Mutations in a minibinder against a dinitrogenase iron-molybdenum cofactor biosynthesis protein

A lysine stands beside a proline at the start of a helix, in the middle of the site considered here. The target is a dinitrogenase iron-molybdenum cofactor biosynthesis protein from Eubacteriales, possibly a single domain of it, and the binder has 64 residues. All structures and binding outcomes below are predicted by computation, and none is measured.

Target sequence: MQVAVCAQEGSPDAAVDPRFGRCQCLVLVNRENNYWESIANPGINSSGGAGIQTAQTLVDRRVEAVLVGRIGPKAMAVFQRAGIKVFGGITGTVRESIDLYHRGKLPLLDGANSIAHAGMGGGFKKA

Starting binder: SKRTVKEIIDEYGDEIIKIMQKIVDELLKIYGGDKKKIIKALNQYDEEDQRDLKRLLRERGLKL

This is the structural model for those sequences.
């Protein structure tokens, strides 16, 4: 099963792009064998709704999880209907974010907590 | 096999609304009626989503 990350280039060593749907490439990584591939982001040139088209593409590829920086409610709806888990907090390179994911360091998003403390980078410390 | 963005939005409309309602509920739970903090939190979304979220906030009594 593959985990997808938005990236500036098609390589695990590329910098991530925190804005879901606007990245040049999607890097898909199999966490068990270090197999990876990249695809061009089909939504990059869409006027409006780029994140939705990108999300639908990843659903069609049957990824198990998606790692994002920021994600809107429309793209989130696509992933939730498909049962695809979305994790936030990516930074650095694709490889670094995948490593954080494997270590359980990235928060799981459900829509509500994607905005809970976004204004000051506070994370999910409420209660 | 290539659906338009509009067709996808129409298909997922109920799910989108549910997620937007959760966002609005959480904003009001965390910030109450603090418009300044709520508007700042909405800046993470694109303009289209901000407009829809603001409409839902107004329906819940927030004066925007």

Round 1 applies E11L+E15P to the starting binder, whose Glu11 and Glu15 both form salt bridges with target Arg81. Looking at this pair, the predicted binding verdict is unfavorable. Leu11 finds no steady partner and Pro15 only grazes target Ala77. Losing the charge pairing probably hurts, and proline may also disturb the first helix.

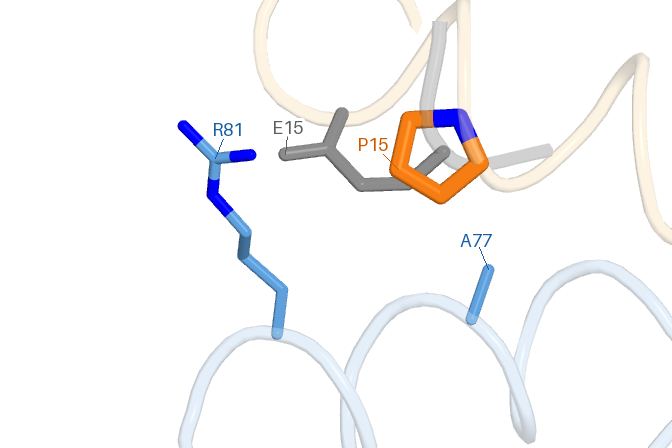
E15P with target Ala77 and Arg81, showing the old side chain in gray, the new one in orange and target residues in blue. Here and below, any dashes link polar atoms that lie close in one sampled model; the text goes by what most predictions agree on, which may be fewer bonds.

Round 2 tries E11Q+Y12F. Besides the Glu11 salt bridge, this involves binder Tyr12, which hydrogen-bonds to target Gln56 and lies against Ala77, Val78 and Arg81. In summary, the prediction is a setback. Both new residues still touch Arg81, but the salt bridge and hydrogen bond are gone, and either loss could contribute.

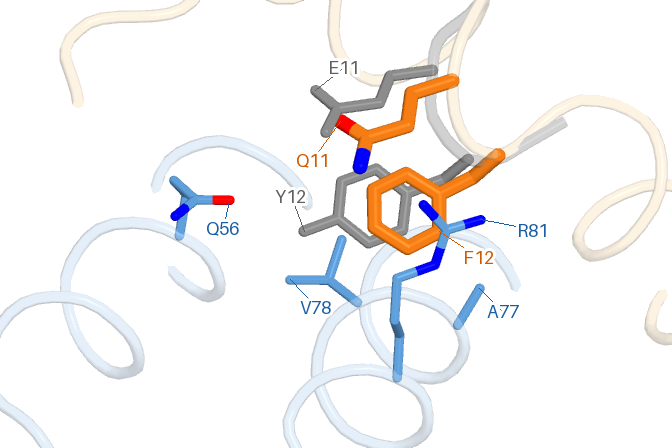
Y12F and E11Q with target Gln56, Ala77, Val78 and Arg81.

Round 3 makes I19V+Y45L. Binder Ile19, in the first helix, contacts target Pro73, Met76, Ala77 and Gln80, while Tyr45, in a loop, contacts target Gly72, Pro73 and Ile115. There is reason to expect stronger binding, and this becomes the running best. Val19 gives up Gln80 and Leu45 gives up Gly72, but both keep their hydrophobic partners. Smaller side chains may fit more comfortably around Pro73.

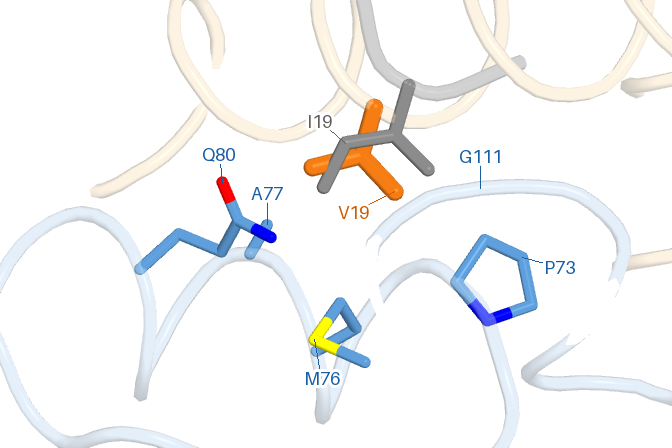
I19V with target Pro73, Met76, Ala77, Gln80 and Gly111.

Round 4 introduces E15F+L53K. Binder Glu15 lies against target Ala77 and Arg81, and Leu53, in the third helix, just brushes target Pro73. The computed verdict is strongly unfavorable. No reliable bound arrangement emerges, so contacts cannot explain it. The lysine might destabilize the binder's core, or the ring might crowd the interface.

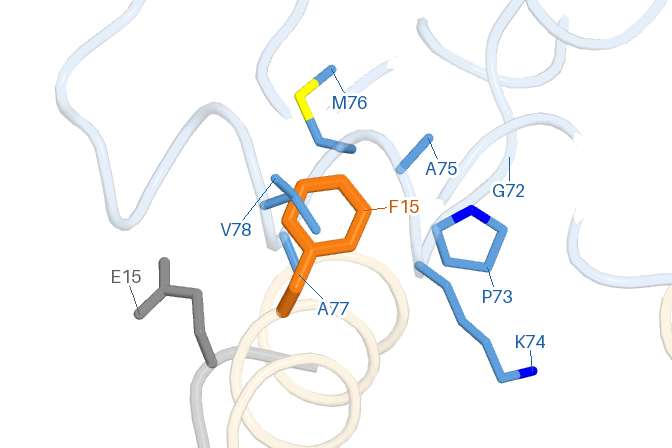
E15F, laid onto the earlier design's pose, with target residues Gly72 to Val78.

Round 5 tests I9E+D49E. Binder Ile9 touches target Ile52 and Lys74, and binder Asp49 touches Pro73 and forms a salt bridge with Lys74. The result is a predicted improvement, and both mutations are carried forward. Glu9 keeps its contacts and adds a salt bridge to Lys74. Glu49 reaches target Ala50 and Gly72 and hydrogen-bonds to the Lys74 backbone, while binder Glu48 replaces binder Asp52 as a partner for the lysine. The longer acid plausibly suits the exposed backbone NH groups at the start of the target helix.

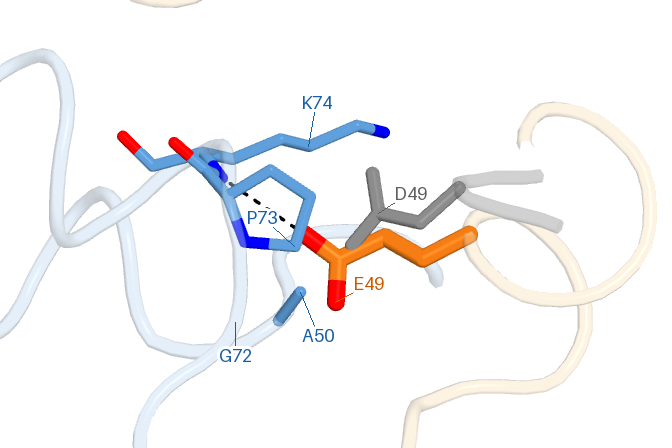
D49E with target Ala50, Gly72, Pro73 and Lys74.

Round 6 makes I16L+L45Y. Binder Ile16 rests on target Lys74 and Ala77, and Leu45 on target Ile115. Binding is expected to be much weaker. Leu16 trades Ala77 for Pro73, and Tyr45 meets Gly72 and Pro73 instead of Ile115. Together with round 3, this suggests that leucine fits position 45 better, although neither round isolates it.

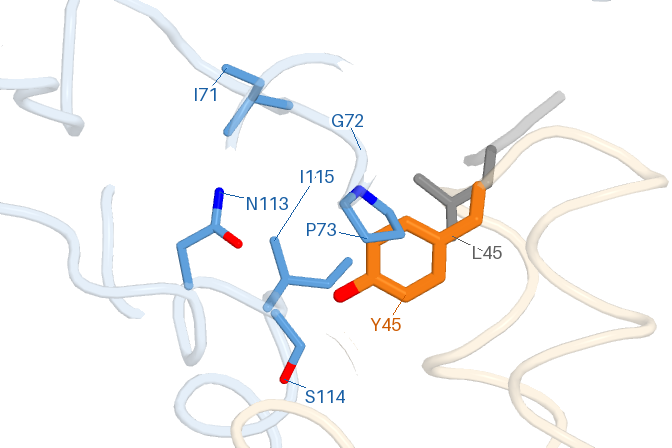
L45Y with target Gly72, Pro73, Ile115 and their neighbors.

Round 7 applies E9R+E48R to binder glutamates that both pair with target Lys74. Looking at these charge reversals, the modelled verdict is strongly unfavorable. Arg9 has no lasting contact, Arg48 hardly reaches the lysine, and binder Val5 leaves target Gly49 and Ile52. Removing both acids while adding positive charge probably repels Lys74.

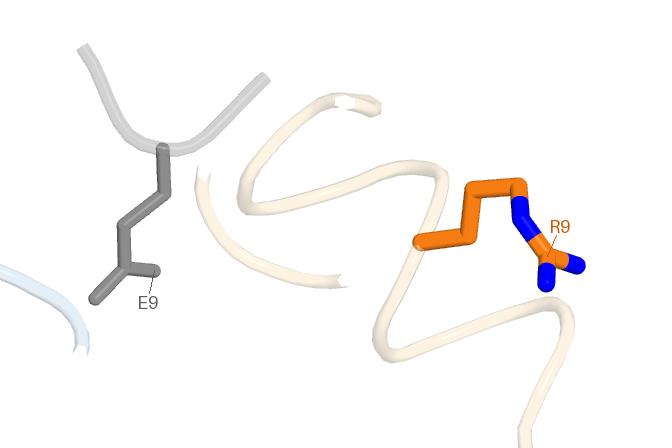
E9R, with the old binder laid onto the new pose and no target residue near enough to draw.

Round 8 tries V5A+E11P. Binder Val5 touches target Gly49, Ile52 and Gln53, and Glu11 holds target Arg81 through a salt bridge and a backbone hydrogen bond. The predicted change is neutral, and the running best stays. Ala5 loses Ile52, and Pro11 keeps only the backbone bond. The Glu11 salt bridge thus appears dispensable here, so its loss alone may not explain rounds 1 and 2.

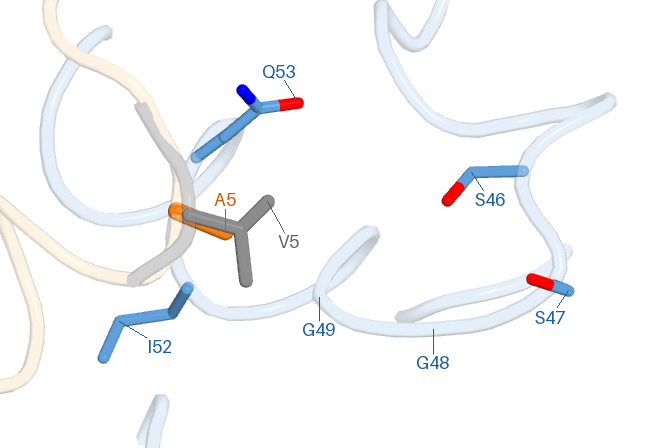
V5A with target Gly49, Ile52, Gln53 and their neighbors.

Round 9 introduces E26L+Q44Y. Binder Glu26 touches target Ala112, and Gln44, in the second helix, hydrogen-bonds to target Arg70. There is reason to expect weaker binding. Leu26 adds target Asn113 and Ala116, while Tyr44 adds Ile115 and exchanges the Arg70 hydrogen bond for one to the Ile71 backbone. These broader contacts do not account for the decline.

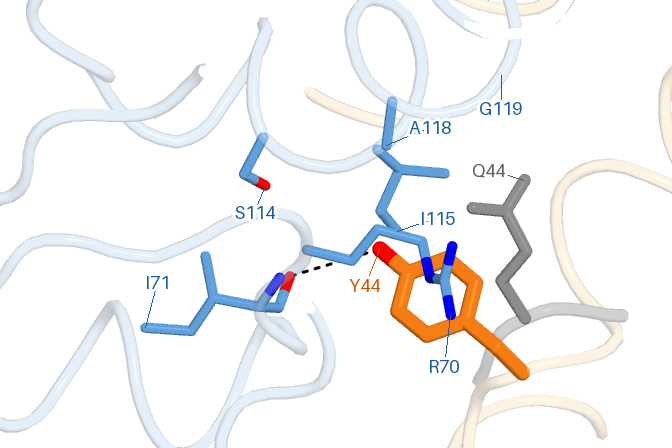
Q44Y with target Arg70, Ile71, Ile115 and their neighbors.

Round 10 tests R3Y+E9Y. Binder Arg3, in the opening loop, hydrogen-bonds to target Gln56, and Glu9 touches Ile52 and pairs with Lys74. In summary, the prediction is a large setback. The tyrosines touch Gln56 and Lys74 without those polar bonds, and binder Val5 and Ile8 lose contacts. Bulky rings may unseat this end of the helix.

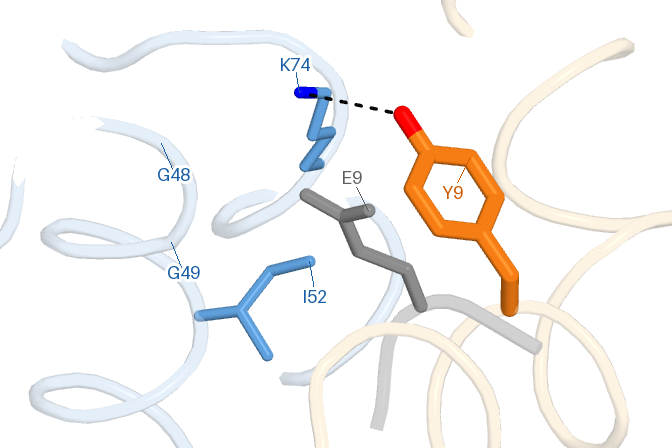
E9Y with target Gly48, Gly49, Ile52 and Lys74.

Round 11 makes Y12Q+M20L. Binder Tyr12 bonds to target Gln56 and lies against Val78 and Arg81, and Met20 touches target Pro73. Binding is expected to weaken greatly. Leu20 keeps Pro73, and Gln12 keeps Val78 and Arg81 but not Gln56. Binder Glu11 and Glu15 both lose their Arg81 salt bridges. Glutamine may be too polar to cover Val78 well.

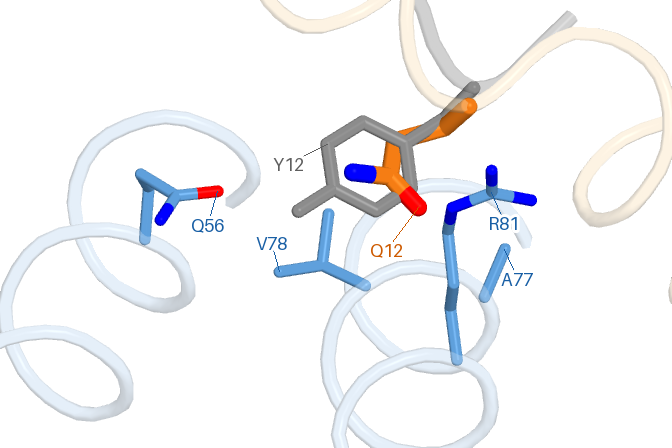
Y12Q with target Gln56, Ala77, Val78 and Arg81.

Round 12 applies E9K+Y12L, replacing the binder's Glu9, paired with target Lys74, and Tyr12, bonded to target Gln56. The computed verdict is neutral, and neither mutation is kept. Lys9 still touches Ile52 and Lys74 despite the like charge, and binder Asp46 now pairs with Lys74, which may compensate. Leu12 covers target Ala77, Val78 and Arg81, suggesting that a hydrophobic residue can serve without the hydrogen bond.

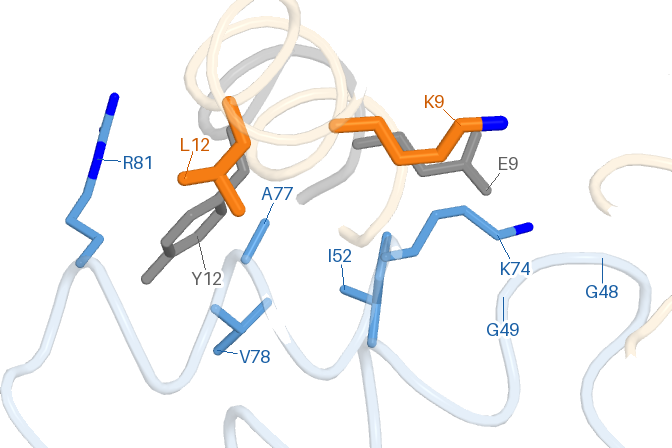
Y12L and E9K with target Ile52, Lys74, Ala77, Val78 and Arg81.

Round 13 tries V5N+I16W. Binder Val5 contacts target Gly49, Ile52 and Gln53, and Ile16 contacts Lys74 and Ala77. The prediction amounts to a large setback. Asn5 retains only a hydrogen bond to Gln53, while Trp16 keeps the same partners. Polarity beside Ile52 or excess bulk at position 16 could be responsible.

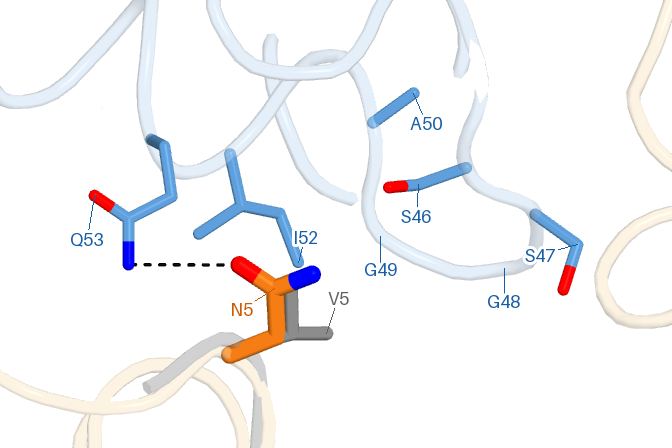
V5N with target Gly49, Ile52, Gln53 and their neighbors.

Round 14 introduces I8L+E48S. Binder Ile8 lies against target Ile52, Gln53 and Gln56, and binder Glu48 pairs with Lys74. There is reason to expect stronger binding, and this becomes the running best. Leu8 keeps the same partners, Ser48 hydrogen-bonds to Lys74, and binder Arg3 loses its bond to Gln56. The contacts do not clearly explain the gain, though leucine generally favors a helix more than isoleucine does.

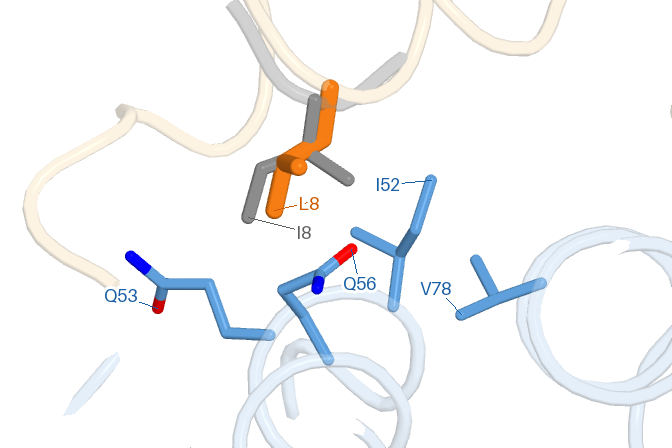
I8L with target Ile52, Gln53, Gln56 and Val78.

Round 15 tests Y12R+M20F. Binder Tyr12 spans target Gln56, Val78 and Arg81, and Met20 meets Pro73. The modelled verdict is strongly unfavorable, and no dependable complex is obtained. Arg12 would bring positive charge near Arg81, and Phe20 might crowd Pro73, but both explanations are conjecture.

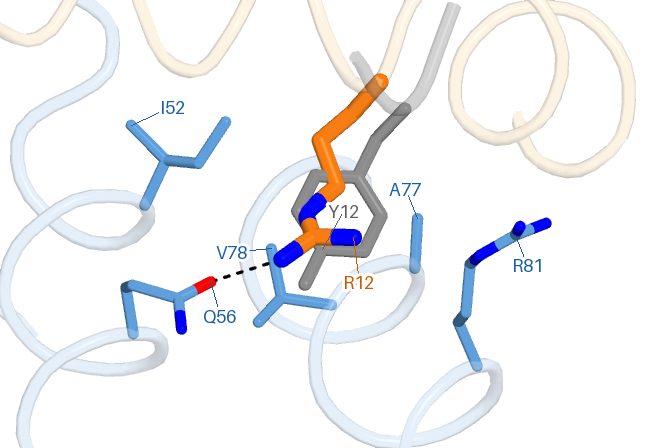
Y12R with target Ile52, Gln56, Ala77, Val78 and Arg81.

Round 16 makes I23M+Y31S. Binder Ile23 sits against target Pro73 and Ile115, and Tyr31 only skims target Ala116. In summary, the predicted change is neutral, and the running best stands. Met23 keeps both partners and adds target Gly111, while Ser31 grazes target Met120. Position 23 seems to accept either hydrophobic residue, and position 31 looks peripheral.

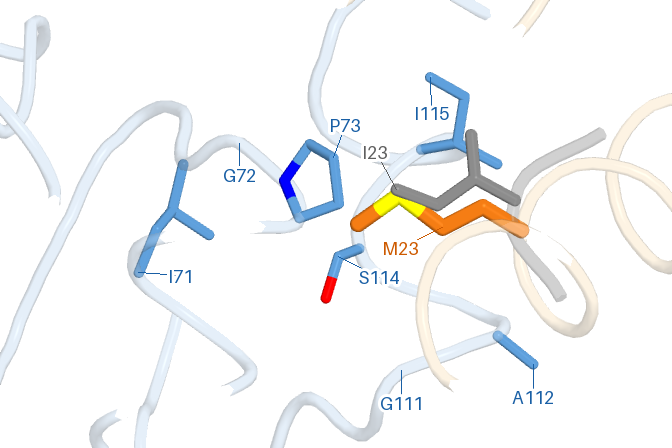
I23M with target Pro73, Gly111, Ile115 and their neighbors.

Round 17 applies E11A+E49R. Binder Glu11 holds target Arg81, and binder Glu49 lies along Gly72, Pro73 and Lys74, bonding to the lysine's backbone. Much weaker binding is expected, and the binder cannot be placed with confidence. Since round 8 tolerates losing the Glu11 charge, arginine beside Lys74 is the likelier cause, though it is not tested alone.

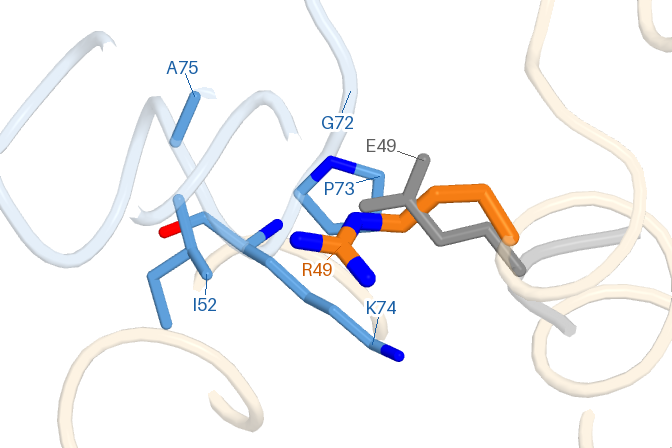
E49R, laid onto the earlier design's pose, with target Ile52 and Gly72 to Ala75.

Round 18 tries L8D+E15D. Binder Leu8 covers target Ile52, Gln53 and Gln56, and Glu15 touches Ala77 and pairs with Arg81. The predicted verdict is strongly unfavorable. Asp8 touches only Ile52, and Asp15 keeps the salt bridge but loses Ala77. A charge against hydrophobic Ile52 is probably costly, and aspartates also tend to weaken helices.

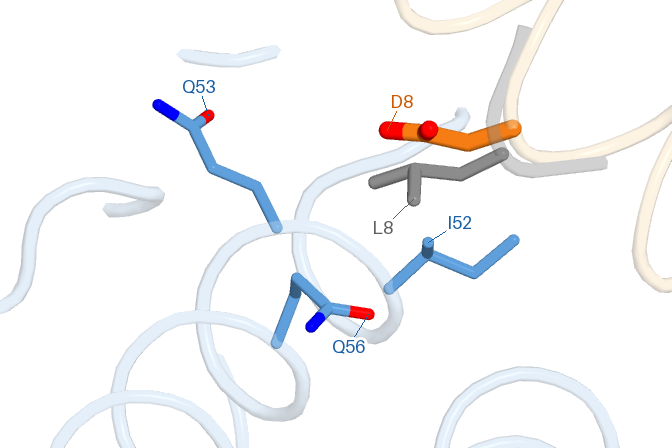
L8D with target Ile52, Gln53 and Gln56.

The best design overall comes from round 14 and carries I8L+I9E+I19V+Y45L+E48S+D49E. It is predicted to bind far better than the starting binder, with a confidently modelled interface.

Final binder: SKRTVKELEDEYGDEIIKVMQKIVDELLKIYGGDKKKIIKALNQLDESEQRDLKRLLRERGLKL

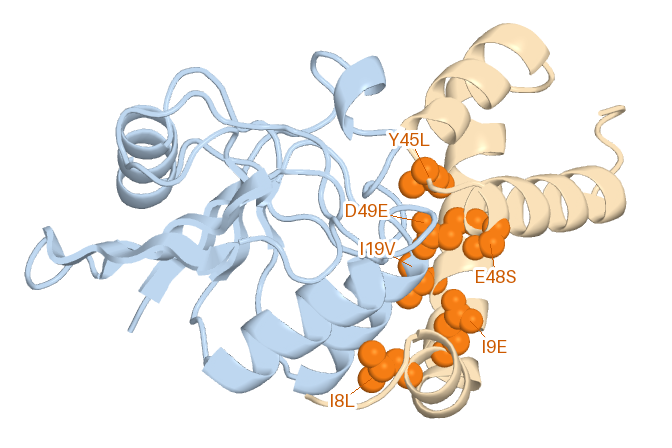
The final complex, with the target in pale blue, the binder in pale orange and side chains that differ from the start as orange spheres.

The predictions favor a binder that surrounds target Lys74 with acidic or polar groups: Glu9 for a salt bridge, Ser48 for a hydrogen bond and Glu49 for the backbone. They favor moderately sized hydrophobic residues around target Pro73, Ala77 and Ile115, namely binder Ile16, Val19, Met20, Leu45 and isoleucine or methionine at 23. Binder Val5 and Leu8 cover target Ile52, and Tyr12 covers Val78 while bonding to Gln56. At the edges, binder Glu15 and the more replaceable Glu11 pair with target Arg81, and Gln44 bonds to Arg70.

The predictions disfavor arginines near target Lys74, asparagine or aspartate against Ile52, glutamine or arginine at binder position 12, and aromatic rings at binder positions 9, 15, 16, 20 and 45. Because every round changes two residues, these preferences for individual positions remain inferences.